# Fitting a minibinder to an isochorismatase family protein

This site on an isochorismatase family protein from *Filifactor alocis* posed a mixed chemical problem. Its hydrophobic side chains lay among charged groups and loop backbone, which need new polar partners when a binder displaces their water. The starting design was a 71-residue minibinder.

Target sequence: MKNRIQDAIFLGIDFQERLMQAVYESEKIIKNEMILRELAKYYDVPIMFTEQYPKGLGSTVEVLRQYQTEENTFSKVVFSAYSDIQERVEELHRRTIILSGSETHICVYQTVKDLLKHGYSVMIVSDAVSSRTLENKEIALQQMEKLGATIVSTEMLVFEFLETATSPYFKHFSKLIK

Starting binder: MTLREELDALSDEARRLTREVGDPRVIKEFSDYKSSLAYAFFIVGPNNEGVLRMFIGAARELIAFIREVGS

This is the structural model for those sequences.
């Protein structure tokens, strides 16, 4: 039987070139997203990406493209990603969605509401989401927690996956988070 | 012609052609283009050169699609 963290999908919302130019602390959330993608890779957890109208807003930032495939990348023109990812999420048979991306108060917020409405457990990686302003990010996190989402940090997830310092992956991830 | 003037001209042409052709696929593609442009201008601003150049490219592809459907 899988524990809760192994029953997850990592979902990155709109880490696109033109959006990352505008959001608060974009370099920090991109770095943390890379750490999350390394976690998914090392523990064999499914990865998904969304892109808002990439013809105009650009592709996912270059450093994250190594984790993308045609199969795991979904373009959208509405703010909630749910309708575009629904079929794949259902096929994966996972009950927890670990969310990162932008903007916290728009696409992330609306996707979280849809996921919660449809019975998924949702974890939001607070240091891997952002908005153009800190205020909107903070308000959105507060609202999503009230709706039933779990707020975590990147380091909390790293240590939850590792479980112990004797993990064969401890050295790798301790270097990434320092 | 500035990048913004070029983009506006292409957007106006795409709107005109969409009205002339009237095909549901064309209407949807134009609607998606226009709403995404408005969103991009809101987030990044209407004078960002990278966004203007990308949407100019998107507009040209859209116009080519509309003309193909309408031929």
């Amino acid at each position: 039987m899988k524990n809760r963290i192994q029953d997850a999908i990592f979902l990155g919302i709109d880490f696109q070139e033109r959006l990352m130019q505008a959001v608060y602390e974009s370099e920090k959330i991109i770095k943390n997203e890379m750490i999350l993608r390394e976690l998914a890779k090392y523990y064999d957890v499914p990865i998904m990406f969304t892109e808002q109208y990439p013809k105009g807003l650009g592709s996912t930032v270059e450093v994250l493209r190594q984790y993308q495939t045609e199969e795991n990348t979904f373009s959208k023109v509405v703010f909630s990603a749910y309708s575009d990812i629904q079929e794949r999420v259902e096929e994966l048979h996972r009950r927890t969605i670990i969310l990162s991306g932008s903007e916290t108060h728009i696409c992330v917020y609306q996707t979280v509401k849809d996921l919660l409405k449809h019975g998924y457990s949702v974890m939001i990686v607070s240091d891997a989401v952002s908005s153009r302003t800190l205020e909107n990010k903070e308000i959105a996190l507060q609202q999503m927690e009230k709706l039933g989402a779990t707020i975590v940090s990147t380091e909390m997830l790293v240590f939850e996956f590792l479980e112990t310092a004797t993990s064969p992956y401890f050295k790798h991830f301790s270097k990434l988070i320092k | 012609m500035t990048l913004r003037e070029e983009l506006d001209a292409l957007s106006d042409e795409a709107r005109r052609l969409t009205r002339e052709v009237g095909d549901p696929r064309v209407i949807k593609e134009f609607s998606d283009y226009k709403s995404s442009l408005a969103y991009a201008f809101f987030i990044v601003g209407p004078n960002n050169e990278g966004v203007l150049r990308m949407f100019i490219g998107a507009a040209r592809e859209l116009i080519a699609f509309i003309r193909e459907v309408g031929s």

All structures and outcomes here came from model predictions, not from experiments. Each mutant was built from and compared with the reference, the best design up to that point.

## Mutant 1

Before p.Arg25Glu/p.Val51Thr/p.Met54Asn, binder Val51 rested against target Arg18, Met54 covered target Gly56 and Gly58, and Arg25 had no lasting contact. Following these mutations, the complex showed improved predicted binding, and the mutant became the reference.

Asn54 hydrogen-bonded to the target's Gly56 backbone, while Thr51 only grazed Arg18. Glycine leaves its backbone accessible, so the new bond plausibly helped, although no mutation was tested alone.

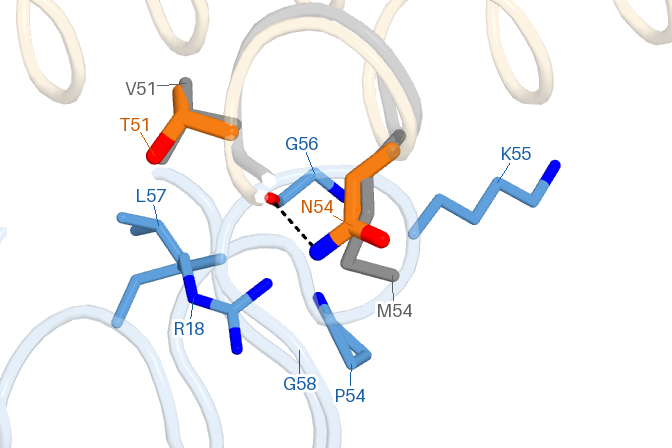
Binder p.Met54Asn/p.Val51Thr near target Arg18 and Gly56, with old side chains gray, new ones orange and target residues blue. These views use one predicted model apiece and draw its polar contacts as dashes; the description keeps to bonds found in a majority of the models.

## Mutant 2

The change was p.Ser36Asp/p.Ala58Leu, where binder Ser36 had touched target Tyr53 and Ala58 had brushed target Tyr53 and Lys55. The predicted hold on the target was far looser, and the reference stayed.

The mutant could not be placed reliably, so no contacts explained the loss.

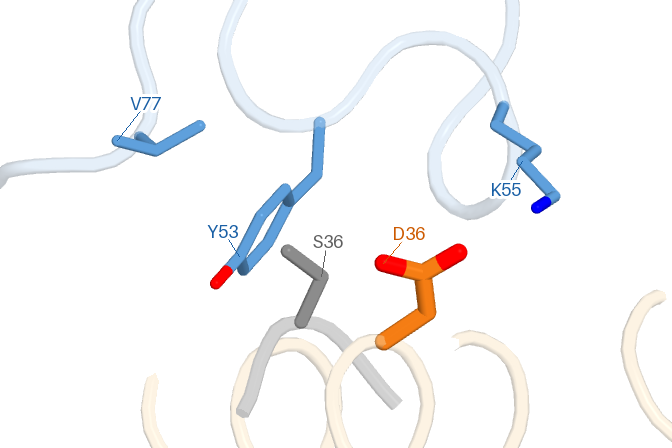
Binder p.Ser36Asp near target Tyr53, Lys55 and Val77.

## Mutant 3

Before p.Ala40Val/p.Glu61Asp, binder Ala40 met target Leu57, and Glu61 formed a salt bridge with target Lys55. With these mutations, the binder was predicted to grip far worse and was dropped.

Val40 still met Leu57, but Asp61 had no stable partner. Aspartate, one methylene shorter, probably fell short of the lysine, though valine's bulk may also have mattered.

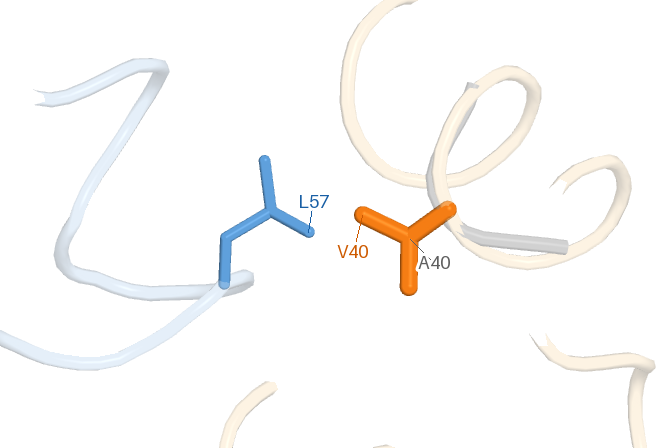
Binder p.Ala40Val beside target Leu57.

## Mutant 4

The p.Tyr33Phe/p.Asn48Ser pair altered marginal contacts: binder Tyr33 with target Tyr53, and Asn48 with target Arg18 and Gln21. The mutations boosted predicted affinity and were carried forward.

Phe33 settled against Tyr53, while Ser48 merely skimmed Arg18. Removing the ring's hydroxyl perhaps allowed closer aromatic packing.

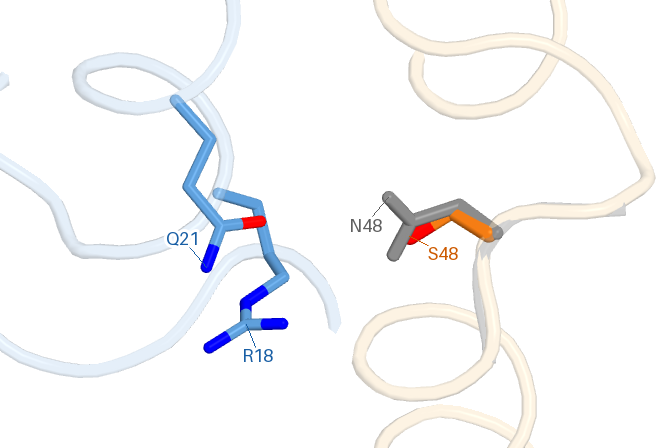
Binder p.Asn48Ser near target Arg18 and Gln21.

## Mutant 5

Before p.Val44Leu/p.Ser48Asp, both binder residues only just reached target Arg18, and Val44 also brushed target Ala22. The variant gained predicted affinity and became the reference.

Leu44 lay against Arg18, and Asp48, in a loop, formed a salt bridge with it. Arginine offers both a hydrocarbon stem and a charged tip. Engaging it twice apparently outweighed the lost contacts of binder Ala40 with target Leu57 and binder Ile43 with target Leu19.

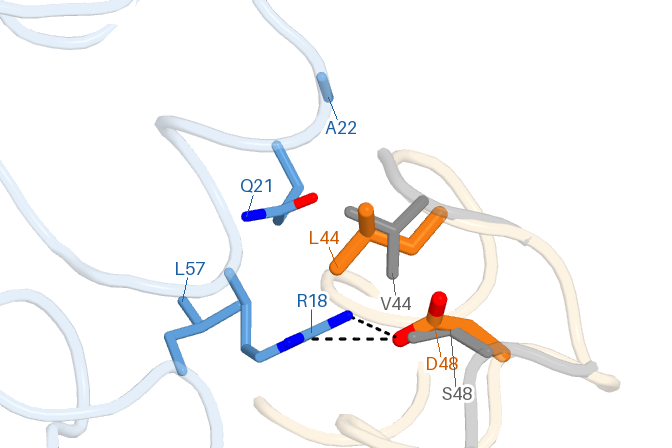
Binder p.Val44Leu/p.Ser48Asp near target Arg18, Gln21 and Ala22.

## Mutant 6

In p.Ser36Asn/p.Leu44Phe, the replaced binder residues had touched target Tyr53 and Arg18, respectively. The variant was expected to bind less tightly than the reference and was set aside.

Both contacts survived. Asn36 added hydrogen bonds to target Gln52 and the Val77 backbone, Phe44 reached target Leu19, and binder Thr51 hydrogen-bonded to Arg18. These gains left the decline unexplained.

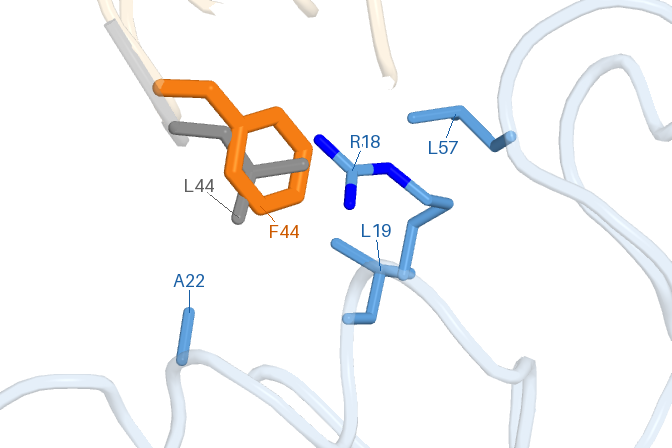
Binder p.Leu44Phe near target Arg18 and Leu19.

## Mutant 7

Before p.Asp32Glu/p.Ser36Pro, binder Asp32 leaned on target Val77, and Ser36 on target Tyr53. Following the mutations, the complex showed severely impaired predicted binding, so neither was kept.

Those contacts persisted and Pro36 also reached Val77, but binder Ala58 lost its packing against target Lys55. Proline lacks a backbone amide hydrogen and may have distorted the binder's second helix.

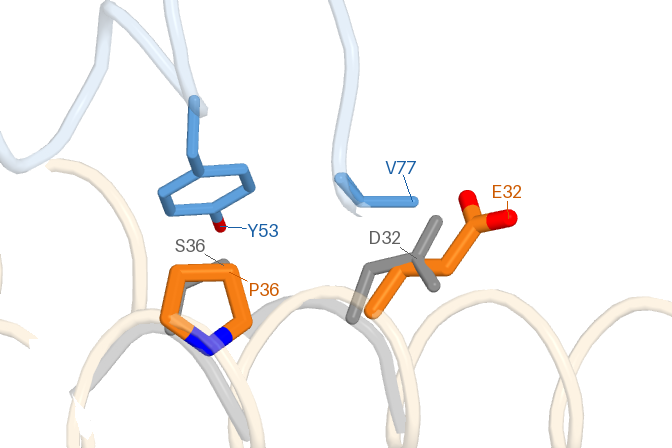
Binder p.Ser36Pro/p.Asp32Glu near target Tyr53 and Val77.

## Mutant 8

The change was p.Phe33Tyr/p.Leu44Trp/p.Thr51Met. Binder Phe33 had contacted target Tyr53, while Leu44 and, faintly, Thr51 had met target Arg18. The modelled hold was looser, and the reference stood.

All three kept their partners, and Trp44 extended to target Leu19 and Leu57. Tryptophan's bulk or the restored hydroxyl could have been costly, but the contacts did not settle this.

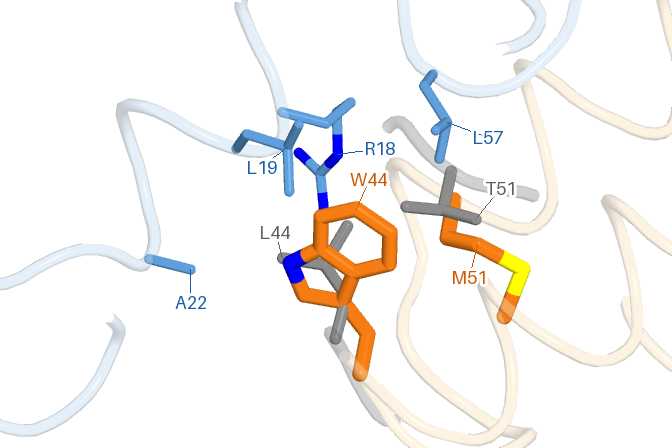
Binder p.Leu44Trp/p.Thr51Met near target Arg18, Leu19 and Leu57.

## Mutant 9

Before p.Ile43Glu/p.Asn54Asp/p.Glu61Tyr, binder Ile43 touched target Arg132, Asn54 bonded to target Gly56, and Glu61 paired with target Lys55. With these mutations, the binder was predicted to grip far worse and was discarded.

Glu43 bridged to Arg132 and touched target Leu19, but sat near the negative target Glu103. Asp54 lost the backbone bond and paired with target Arg18 in place of binder Asp48, which joined Leu44 in contacting target Gln21. Tyr61 touched Lys55 without pairing its charge. Repulsion and lost bonds likely outweighed the new bridges.

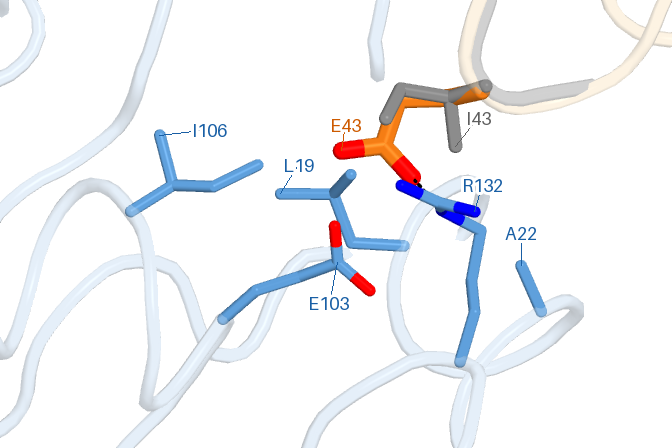
Binder p.Ile43Glu near target Leu19, Glu103 and Arg132.

## Mutant 10

In p.Leu44Ile/p.Gly50Ala, both original binder residues had met target Arg18, the glycine only lightly. The mutations left predicted affinity about the same and were not adopted.

Ile44 and Ala50 both rested on Arg18, and binder Thr51 hydrogen-bonded to it. A similarly sized aliphatic residue seemed acceptable at position 44.

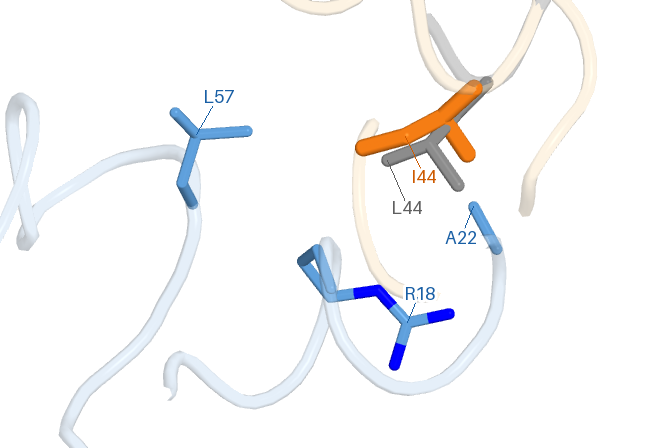
Binder p.Leu44Ile near target Arg18, Ala22 and Leu57.

## Mutant 11

Before p.Thr51Glu/p.Asn54Tyr, binder Thr51 grazed target Arg18, and Asn54 bonded to the target's Gly56 backbone. The variant lost much predicted affinity, leaving the reference unchanged.

Glu51 formed a salt bridge with Arg18. Tyr54 hydrogen-bonded to target Glu17 and lay across Arg18, Gly56 and Gly58. As in mutant 9, the backbone bond disappeared, suggesting that it was hard to replace.

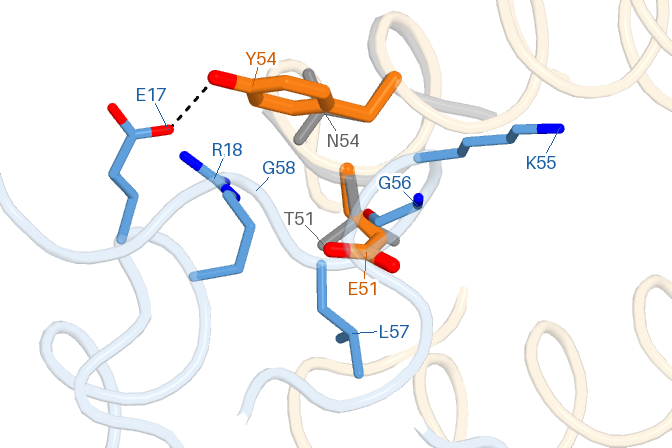
Binder p.Asn54Tyr/p.Thr51Glu near target Glu17, Arg18 and Gly56.

## Mutant 12

The p.Asp48Gly/p.Ala58Ser pair replaced binder Asp48, which had bridged to target Arg18, and Ala58, which had abutted target Lys55. The variant was expected to bind less tightly than the reference and was dropped.

Gly48 made no persistent contact, and Ser58 hydrogen-bonded to target Tyr53 instead. The missing salt bridge and a more flexible loop were plausible costs.

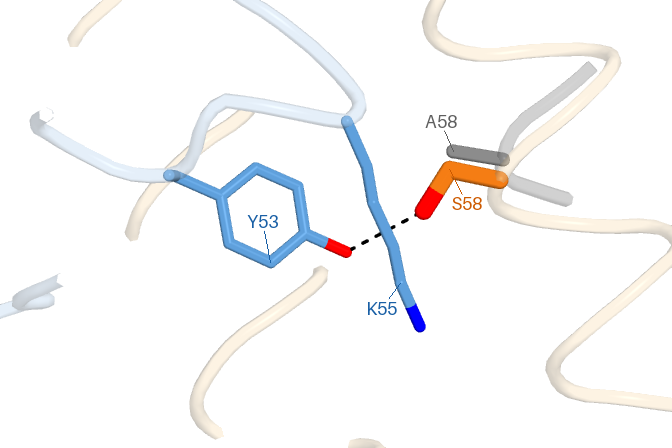
Binder p.Ala58Ser near target Tyr53 and Lys55.

## Mutant 13

Before p.Tyr39Phe/p.Leu44Glu, binder Tyr39 nestled among target Gln52, Leu57 and Phe79, and Leu44 met target Arg18. Following the mutations, the complex showed impaired predicted binding, and the reference remained.

Both positions kept their partners. Binder Glu44 and Asp48 hydrogen-bonded to target Gln21, and Ile43 regained target Leu19. No lost contact explained the result, though partly burying glutamate may have been costly.

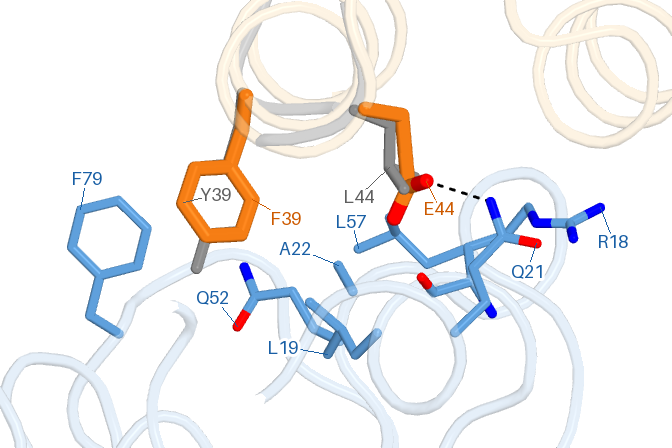
Binder p.Tyr39Phe/p.Leu44Glu near target Arg18, Gln21, Gln52 and Phe79.

## Mutant 14

The change was p.Thr51Ser/p.Phe55Asn, where binder Thr51 had skimmed target Arg18 and Phe55 had covered target Tyr53 and Gly56. The computed hold was far looser, so neither mutation was retained.

Ser51 stayed peripheral, and Asn55 bonded to the Gly56 backbone but left Tyr53. Binder Asp48 traded its Arg18 bridge for a hydrogen bond to target Gln21. These losses probably outweighed new packing against target Leu19 and Gln21.

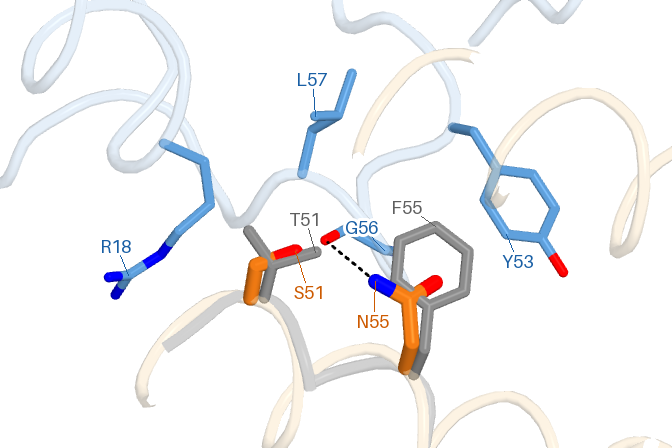
Binder p.Phe55Asn/p.Thr51Ser near target Arg18, Tyr53 and Gly56.

## Mutant 15

Before p.Gly50Trp/p.Phe55His, binder Gly50 scarcely reached target Arg18, while Phe55 spanned target Tyr53 and Gly56. With these mutations, the binder was predicted to grip far worse and was set aside.

Trp50 spread over target Arg18, Leu57 and Gly58, but His55 kept only Gly56. A more polar residue had again lost Tyr53, a likely cost, although tryptophan may also have crowded the interface.

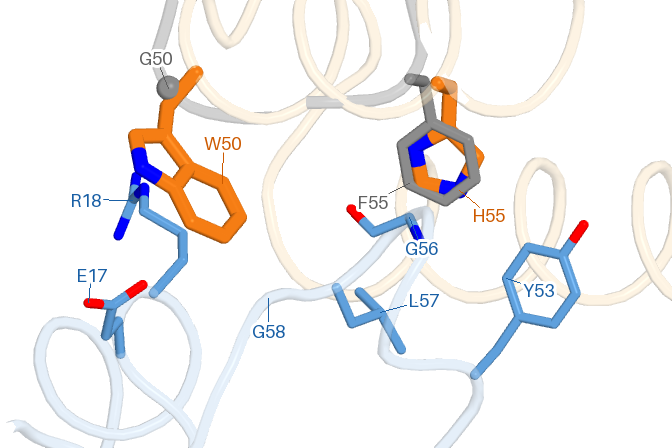
Binder p.Gly50Trp/p.Phe55His near target Arg18, Tyr53 and Gly56.

## Mutant 16

In p.Ile43Phe/p.Leu44Phe, the original binder residues had rested on target Arg132 and Arg18, respectively. The mutations severely compromised predicted affinity and were not kept.

Both contacts remained, both rings reached target Leu19, and Phe43 added target Ala22 and Glu103. Adjacent rings may have been too bulky, though the contacts alone gave no explanation.

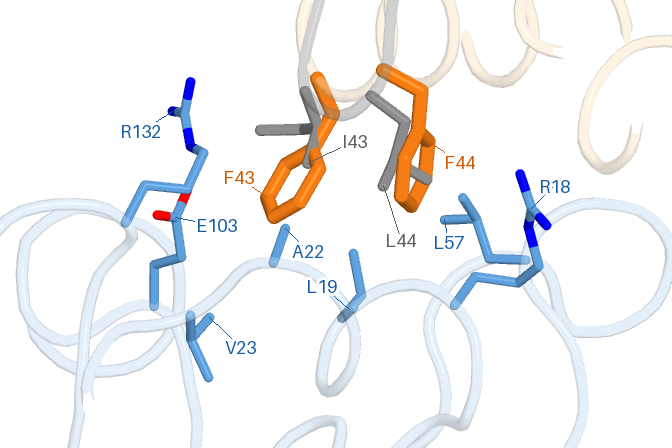
Binder p.Ile43Phe/p.Leu44Phe near target Arg18, Leu19, Glu103 and Arg132.

## What the predictions favored

Mutant 5 was the best design, with far better predicted binding than the start. It carried p.Arg25Glu/p.Tyr33Phe/p.Val44Leu/p.Asn48Asp/p.Val51Thr/p.Met54Asn.

Final binder: MTLREELDALSDEARRLTREVGDPEVIKEFSDFKSSLAYAFFILGPNDEGTLRNFIGAARELIAFIREVGS

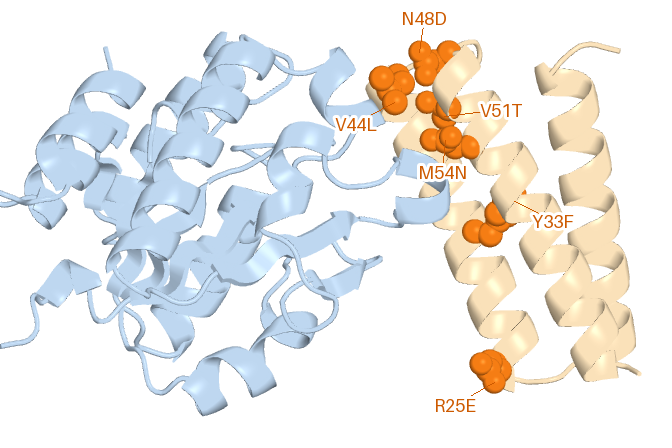
The final complex, with the target pale blue, the binder pale orange and side chains that differ from the start as orange spheres.

Because mutations came in groups, each positional preference remained an inference. Around target Tyr53, the predictions favored phenylalanines at binder positions 33 and 55, with a small serine at 36. At target Arg18, they favored a medium aliphatic residue at 44 and aspartate at 48. Binder Asn54 suited the target's Gly56 backbone, while Ala58 and the long, acidic Glu61 suited target Lys55. Binder Asp32 on target Val77, Tyr39 among target Gln52, Leu57 and Phe79, and Ile43 on target Arg132 completed the interface.

The predictions disfavored designs with aromatic bulk at binder positions 43 or 44, an acid beside target Glu103, proline at 36 or a polar residue at 55. Extra contacts generally did not compensate for losing the backbone hydrogen bond, either salt bridge or the aromatic packing.